The target is subunit B of aspartyl/glutamyl-tRNA(Asn/Gln) amidotransferase, from an unclassified Caudoviricetes virus.

Target sequence: MEEGELTGGLPIYSDVEYLSKVPGMEPACKLIEESDLIYTINRLIVDNPDKTKLAKDKPMLAGWFIGQVMKEYGGKPDPTRVTTLVQRYLFGEKK

Starting minibinder: SLEDRRAERELKKALKKILKEFKRIVASESPDARAEFRRILKKAIEKYGKDGNELTAAFVDFLKGLENALERHDPRAIVDFLEQFLKNTFGQ

Predicted structure:
């Protein structure tokens, strides 16, 4: 169905390892949102190189990345913050 | 190219319509704003969900992501986000 296996099975670290790196994650969830968001965004970029390349010319493809991040986190992150991070990692640093 | 530009124009119009409806709902101070937002989003997702176009599919995924955000954020914050996203993505 999806062509997610074209890279031959990318290594996936345990969620426990990532969560153990985020102090104070439950009360505010701010650190989880940023470090987990950054990890997820980069994974999506690596897994979707064609979309990443085309996003420069087709802005709605950045919307796809934003949508996937919001879906994975149940809508919890601030969508404006997610957009800033997506744009940063898709296009380099945002002004 | 021609197909992509037409799709982008259509999607921009759709998003502007959604934003306009969301703004009206917030301005009316509806106690059911989130439910009304969700209804609008579901209609748009259904309308565009059958298209094979890559840009339309990305738009649908964006809307689904926004739907996931409705229960976690104030309706005003959702409007502000959409307004900023539309300007940054299509309006400038």
């Amino acid at each position: 169905m999806e062509e997610g296996e074209l890279t031959g099975g990318l290594p996936i670290y345990s969620d426990v390892e990532y969560l153990s790196k985020v102090p104070g994650m439950e009360p505010a969830c701010k650190l989880i949102e940023e470090s987990d968001l950054i990890y997820t965004i980069n994974r999506l970029i690596v897994d979707n190189p064609d979309k990443t390349k085309l996003a420069k010319d087709k802005p709605m493809l950045a919307g796809w990345f934003i949508g996937q991040v919001m879906k994975e986190y149940g809508g919890k992150p601030d969508p404006t913050r997610v957009t800033t991070l997506v744009q940063r990692y898709l296009f380099g640093e945002k002004k | 190219s021609l197909e992509d530009r037409r799709a982008e124009r259509e999607l921009k119009k759709a998003l502007k319509k959604i934003l306009k409806e969301f703004k009206r709902i917030v301005a009316s101070e509806s106690p059911d704003a989130r439910a009304e937002f969700r209804r609008i989003l579901k209609k748009a997702i259904e309308k565009y969900g059958k298209d094979g176009n890559e840009l339309t599919a990305a738009f649908v995924d964006f809307l689904k992501g926004l739907e996931n955000a409705l229960e976690r954020h104030d309706p005003r914050a959702i409007v502000d986000f959409l307004e900023q996203f539309l300007k940054n993505t299509f309006g400038q």

All structures here are computed, as is every verdict on whether a change strengthens, weakens or preserves binding; nothing was measured.

## Mutant 1

Q: Tighter or looser binding after A58V/A69L/R72H in the binder?

A: Much looser, by prediction. Val58 meets the same target residues as alanine did: Met60, Leu61 and Trp64. Leu69 rests on the target's Met70 and Pro79, where alanine only grazed Met70 and Gly75. His72 keeps arginine's contacts with a target loop, including a hydrogen bond to the Gly74 backbone. The binder's Phe62 slips off target Ile66, but the contacts hardly explain so large a drop. The starting design stays.

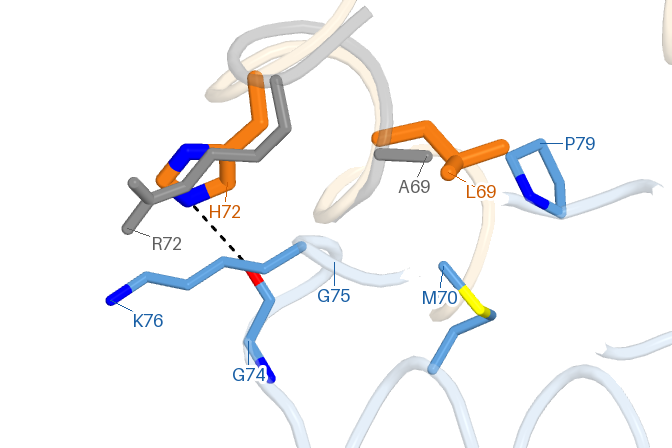
R72H and A69L beside target Met70, Gly74, Gly75, Lys76 and Pro79, with old side chains in gray, new ones in orange and target residues in blue. The close-ups each come from a single predicted structure, whose polar contacts are dashed; a bond that most other predictions lack is treated as absent in the text.

## Mutant 2

Q: F62S/R72Y/Q84S: keep or toss, binding-wise?

A: Toss; predicted binding worsens sharply. In the binder's third helix, Phe62 covers the target's Gly63 and Ile66, while serine reaches only Gly63. Tyr72 still lies along the target loop but lacks the hydrogen bond to Gly74, and Ser84 gives up a faint touch on target Thr80. Losing both nonpolar cover and a hydrogen bond plausibly accounts for the damage.

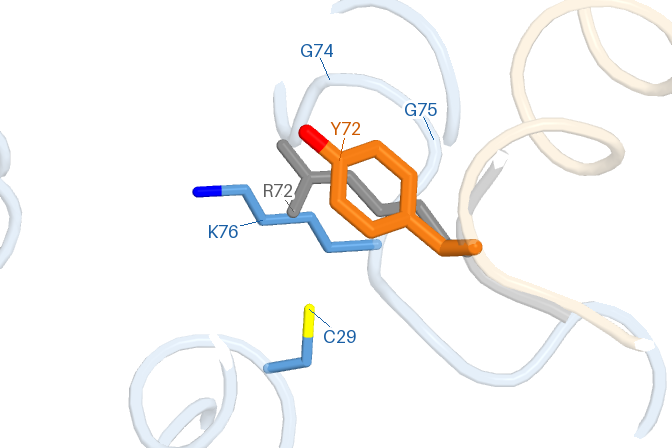
R72Y with target Cys29, Gly74, Gly75 and Lys76.

## Mutant 3

Q: Is L11V/G65A/A69Q harmful or helpful?

A: Very harmful, apparently: the prediction no longer places the binder with any confidence. The original residues make only glancing contacts, Leu11 with target Met60, Gly65 with target Gly67 and Met70, and Ala69 with target Met70 and Gly75. Positions 65 and 69 may need to stay small for the helices to sit close, but without a reliable model that is a guess.

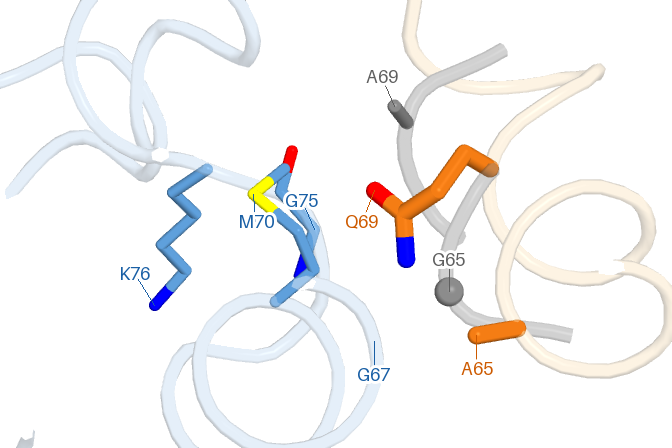
A69Q and G65A with target Gly67, Met70, Gly75 and Lys76.

## Mutant 4

Q: Does Q84L/T89L tighten or loosen binding?

A: It tightens predicted binding. Both mutations are in the binder's fourth helix. Gln84 only brushed target Thr80, whereas leucine settles against it, perhaps because threonine's methyl group suits a nonpolar partner. Position 89 moves from the target's Pro59 to its Ala62 and Phe91.

Elsewhere, binder Leu11 gains contact with target Met60, and binder Asn88 with target Gln87. The binder's Phe62 and Phe85 lose target Ile66 and Met60, respectively. This becomes the best design so far.

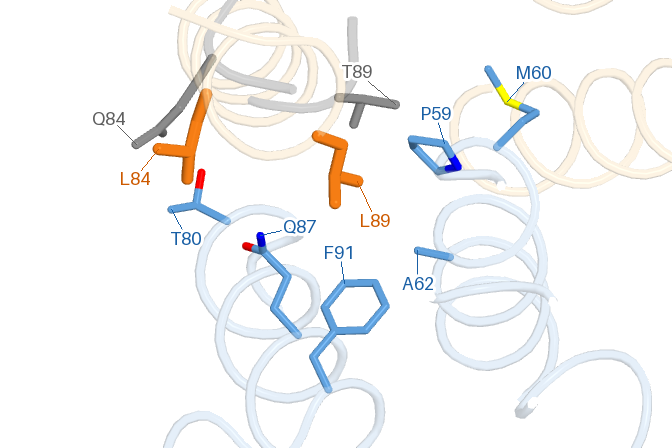
T89L and Q84L with target Pro59, Met60, Ala62, Thr80, Gln87 and Phe91.

## Mutant 5

Q: Keep or toss D4S/F59L/N88Q?

A: Either. Predicted binding is about the same. Ser4 forfeits aspartate's salt bridge to target Lys58, and Gln88 still touches target Gln87 but without asparagine's hydrogen bond. Leu59 takes over phenylalanine's contact with target Met60, which the binder's Leu15 and Phe62 now reach too. The lost polar links may matter little, or the extra packing may offset them. The mutations are not carried forward.

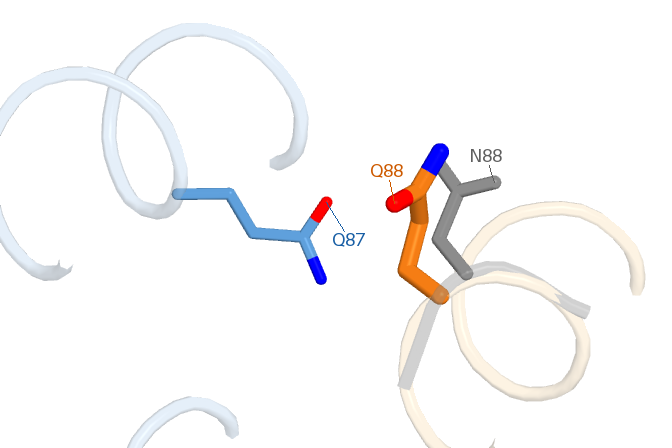
N88Q with target Gln87.

## Mutant 6

Q: Does F85P/L89G help or harm?

A: It does serious harm in the model. The binder's Phe85 lies on target Gly63 and Ile66, but proline makes no lasting contact. Gly89 abandons the target's Ala62 and Phe91 and just skims Pro59. Proline and glycine both tend to destabilize helices, so the fourth helix itself may suffer. Consistent with that, binder Leu84 comes off target Thr80. Binder Arg72 also loses its hydrogen bond to target Gly74.

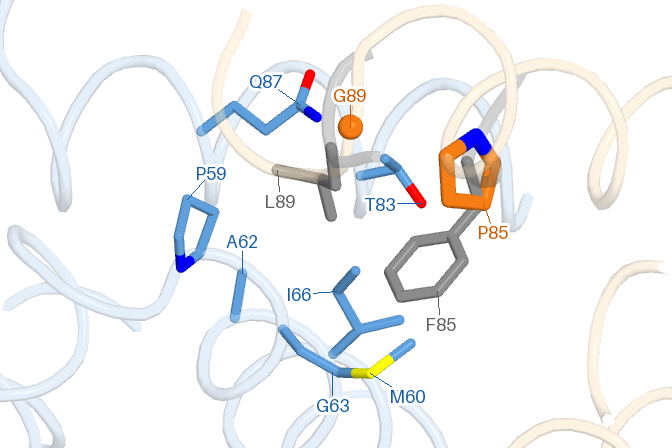
L89G and F85P with target Pro59, Met60, Ala62, Gly63, Ile66, Thr83 and Gln87.

## Mutant 7

Q: Tighter or looser after A58I/F59I?

A: Far looser, the prediction says. Ile58 adds target Leu61 to alanine's contacts with Met60 and Trp64, but Ile59 nearly loses Met60, and binder Leu55 lifts off target Lys58 and Leu61. Isoleucine branches close to the backbone, which may crowd this stretch of the third helix. Similarly branched Val58 was also part of a poor mutant, though neither was tried alone.

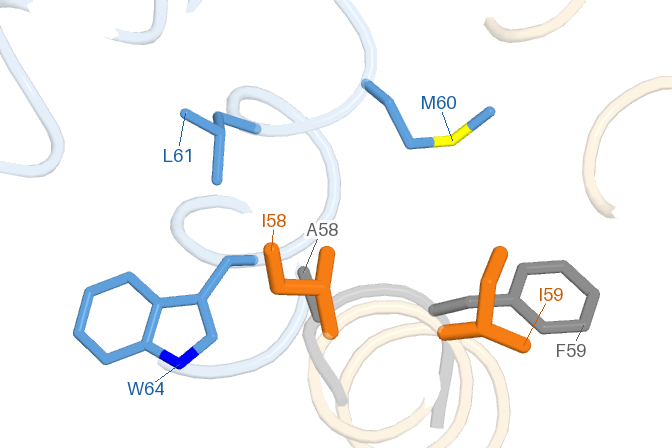
A58I and F59I with target Met60, Leu61 and Trp64.

## Mutant 8

Q: Is H73D/L89F one to keep or to toss?

A: Toss; computed binding falls steeply. From a binder loop, His73 hydrogen-bonds to the target backbone at Gly75, Lys76 and Pro77 and leans on Pro79. Aspartate does none of this, and its charged side chain cannot donate hydrogen bonds to backbone carbonyls. Phe89 broadens its reach, adding target Pro59 and Gln87 to Ala62 and Phe91, so the missing histidine is the likelier cause.

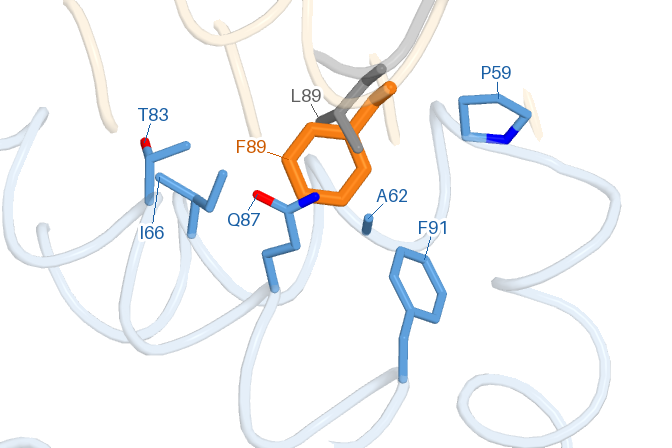
L89F with target Pro59, Ala62, Ile66, Thr83, Gln87 and Phe91.

## Mutant 9

Q: Is S28A/K43R/L89T harmful or helpful?

A: Neither, going by the prediction. Binder positions 28 and 43 have no stable contact with the target before or after. The restored Thr89 leaves the target's Ala62 and Phe91, returns to Pro59 and hydrogen-bonds to Gln87. Since undoing T89L costs nothing evident, Q84L probably supplied the gain in mutant 4. The best design so far is unchanged.

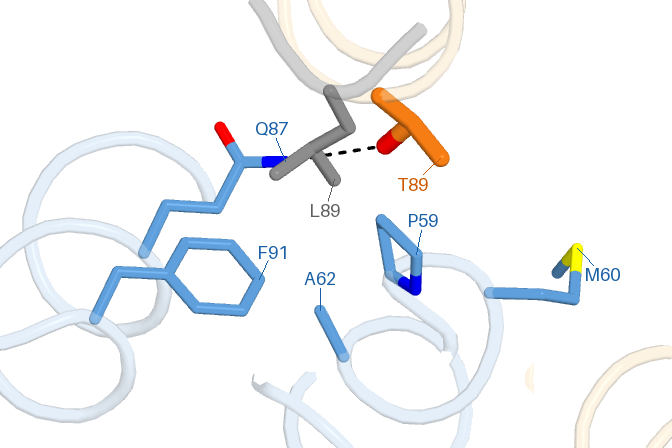
L89T with target Pro59, Met60, Ala62, Gln87 and Phe91.

## Mutant 10

Q: Is binding tighter or looser with L55Y/D61F?

A: Looser, as modelled. The binder's Leu55 touches target Lys58 and Leu61, and the bulkier tyrosine keeps only Lys58. Phe61 still rests on target Trp64 but cannot accept a hydrogen bond from it as aspartate does. Each aromatic ring thus seems to displace a better-matched side chain.

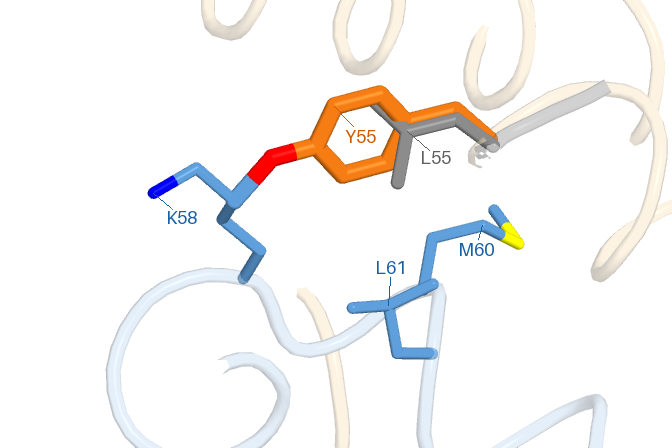
L55Y with target Lys58, Met60 and Leu61.

## Mutant 11

Q: F62H/N88T: keep or toss?

A: Toss; expected binding is much weaker. His62 touches target Ile66 as well as Gly63, which is more than phenylalanine manages in the best design so far. Thr88 stays on target Gln87 but drops the hydrogen bond, a loss tolerated in mutant 5. The contacts alone give little explanation, though putting a polar ring against a nonpolar patch may be costly.

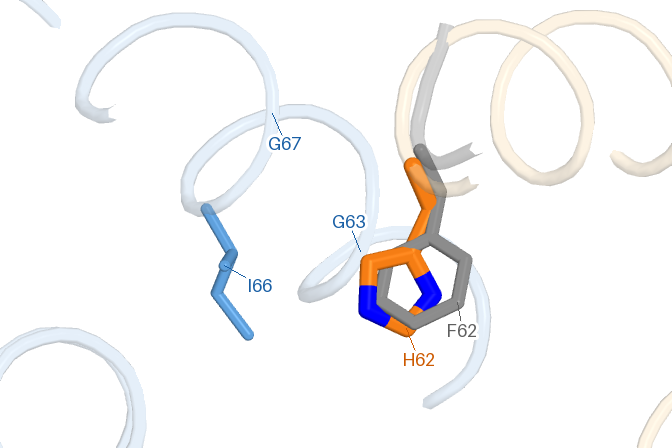
F62H with target Gly63, Ile66 and Gly67.

## Mutant 12

Q: Harmful or helpful: D4W/N88T?

A: Harmful, by the model's account. Trp4, in the binder's first helix, swaps the salt bridge with target Lys58 for simple packing. Thr88 this time hydrogen-bonds to target Gln87 but packs less, and binder Ala58 loses target Met60. Mutant 5 managed without the salt bridge, so tryptophan's bulk or threonine's poor fit in a helix may matter more.

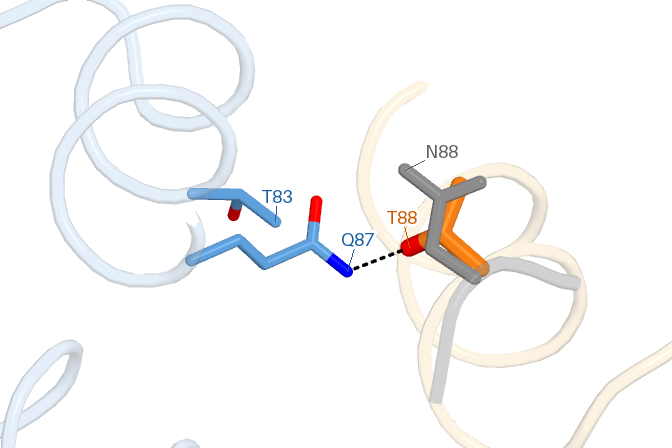
N88T with target Thr83 and Gln87.

## Mutant 13

Q: Tighter or looser binding after N68L/L89A?

A: Tighter, by prediction. The binder's Asn68 hovers near target Met70, Lys71, Gly74 and Gly75, while leucine lies against Lys71, whose long carbon stem can partner a nonpolar group. Ala89 trades the target's Ala62 and Phe91 for Met60.

Binder Leu55 also reaches target Met60, although binder Ala58 leaves it and binder Asn88 loses its hydrogen bond to target Gln87. Either mutation could be responsible, and both join the best design so far.

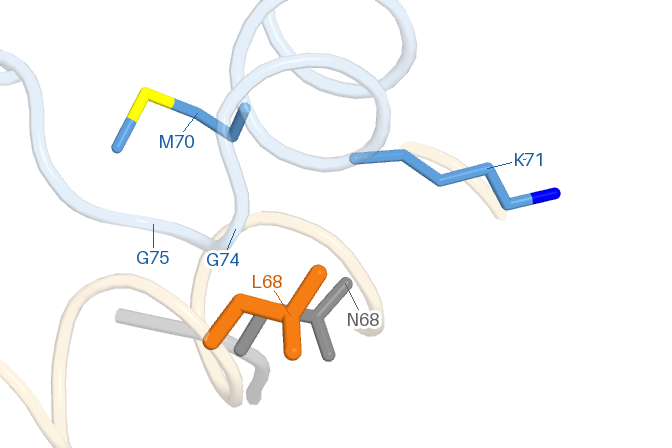
N68L with target Met70, Lys71, Gly74 and Gly75.

## Mutant 14

Q: Should we keep or toss F62A/R72K?

A: Toss; predicted binding worsens. Ala62 still touches target Gly63, but with far less surface to offer than phenylalanine. Lys72 stays against target Gly75 and Lys76 and avoids arginine's close approach to the like-charged Lys76, yet it misses the hydrogen bond to the Gly74 backbone. That bond, the ring at position 62, or both seem worth having.

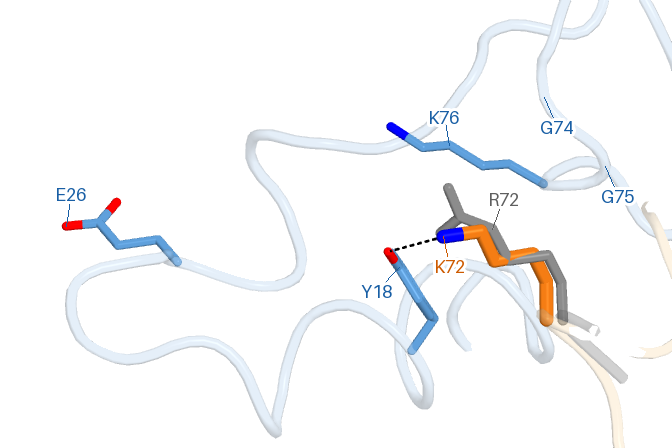
R72K with target Tyr18, Glu26, Gly74, Gly75 and Lys76.

## Mutant 15

Q: Is G52P/D61E/F85Q harmful or helpful?

A: Helpful, the prediction suggests. Glu61 gives up aspartate's hydrogen bond to target Trp64 but still rests on the ring, and its extra length allows a hydrogen bond to target Gln68 and a salt bridge to target Lys71. Pro52 sits in a binder loop off the interface, which it may stiffen.

Gln85 only skims the target's Met60, Gly63 and Ile66, where phenylalanine packed firmly, and binder Phe59 loses Met60. Glu61 is the most plausible source of the gain, but it is not tested alone. All three mutations go into the best design so far.

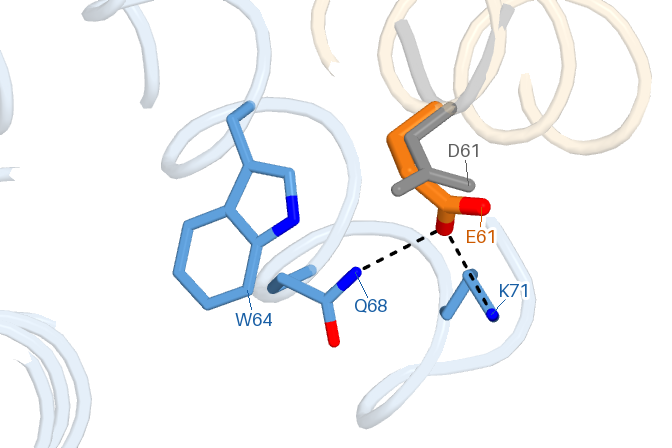
D61E with target Trp64, Gln68 and Lys71.

## Mutant 16

Q: Does D4E/E54D/A89T make binding tighter or looser?

A: Much looser, as computed. Glu4 gains a salt bridge to target Lys58, but the shorter Asp54 loses glutamate's bridge to target Lys51. Thr89 leaves target Met60 and only grazes Pro59, while the binder's Leu55 and Asn88 come off target Met60 and Gln87, respectively. Threonine at 89 was acceptable earlier, so the cause may be Asp54, or a greater reliance on Ala89 now that Phe85 is gone.

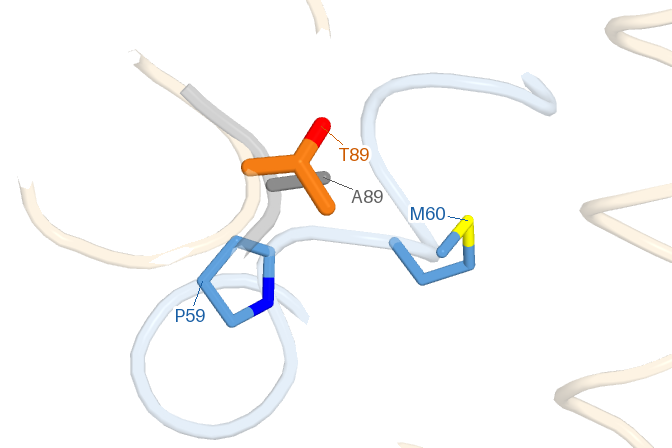
A89T with target Pro59 and Met60.

## The resulting design

The overall best is mutant 15, which carries G52P/D61E/N68L/Q84L/F85Q/T89A relative to the start. It is predicted to bind far better than the starting design, with a confidently modelled interface.

Final sequence: SLEDRRAERELKKALKKILKEFKRIVASESPDARAEFRRILKKAIEKYGKDPNELTAAFVEFLKGLELALERHDPRAIVDFLELQLKNAFGQ

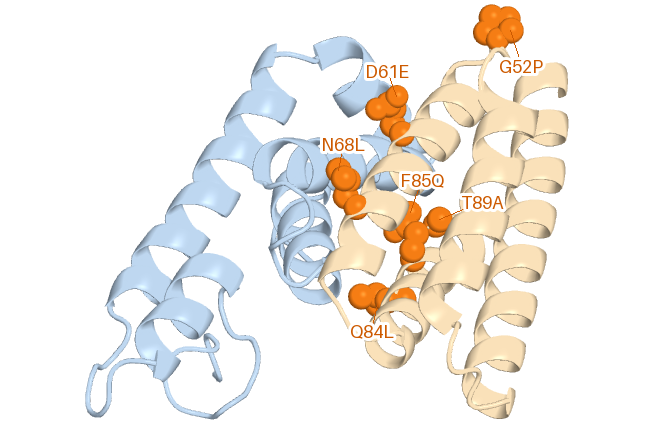
The whole final complex, with the target in pale blue, the binder in pale orange and the side chains that differ from the start as orange spheres.

## What this target wants

The predictions favor nonpolar cover over the target's Met60, Leu61, Gly63, Trp64 and Ile66. The binder supplies it with Leu11, Leu55, Ala58, Phe62, Ala89 and Phe90, while its Phe81 spans target Ile66 and Pro79. Leucine also suits binder position 84, against target Thr80 and Thr83, and position 68, against target Lys71.

Around that core, they favor polar side chains with enough reach. The binder's Arg72 and His73 hydrogen-bond to the target backbone from Gly74 to Pro77. Binder Glu8, Glu54 and Glu61 pair with target Lys58, Lys51 and Lys71, respectively.

Because mutations came in groups, the warnings are tentative. The predictions discourage enlarging the binder's Ala58, Gly65 or Ala69, replacing Phe62 with something small or polar, changing Arg72 or His73, and shortening Glu54. They also count against bulky rings at binder positions 4, 55 and 61, and proline or glycine in the fourth helix.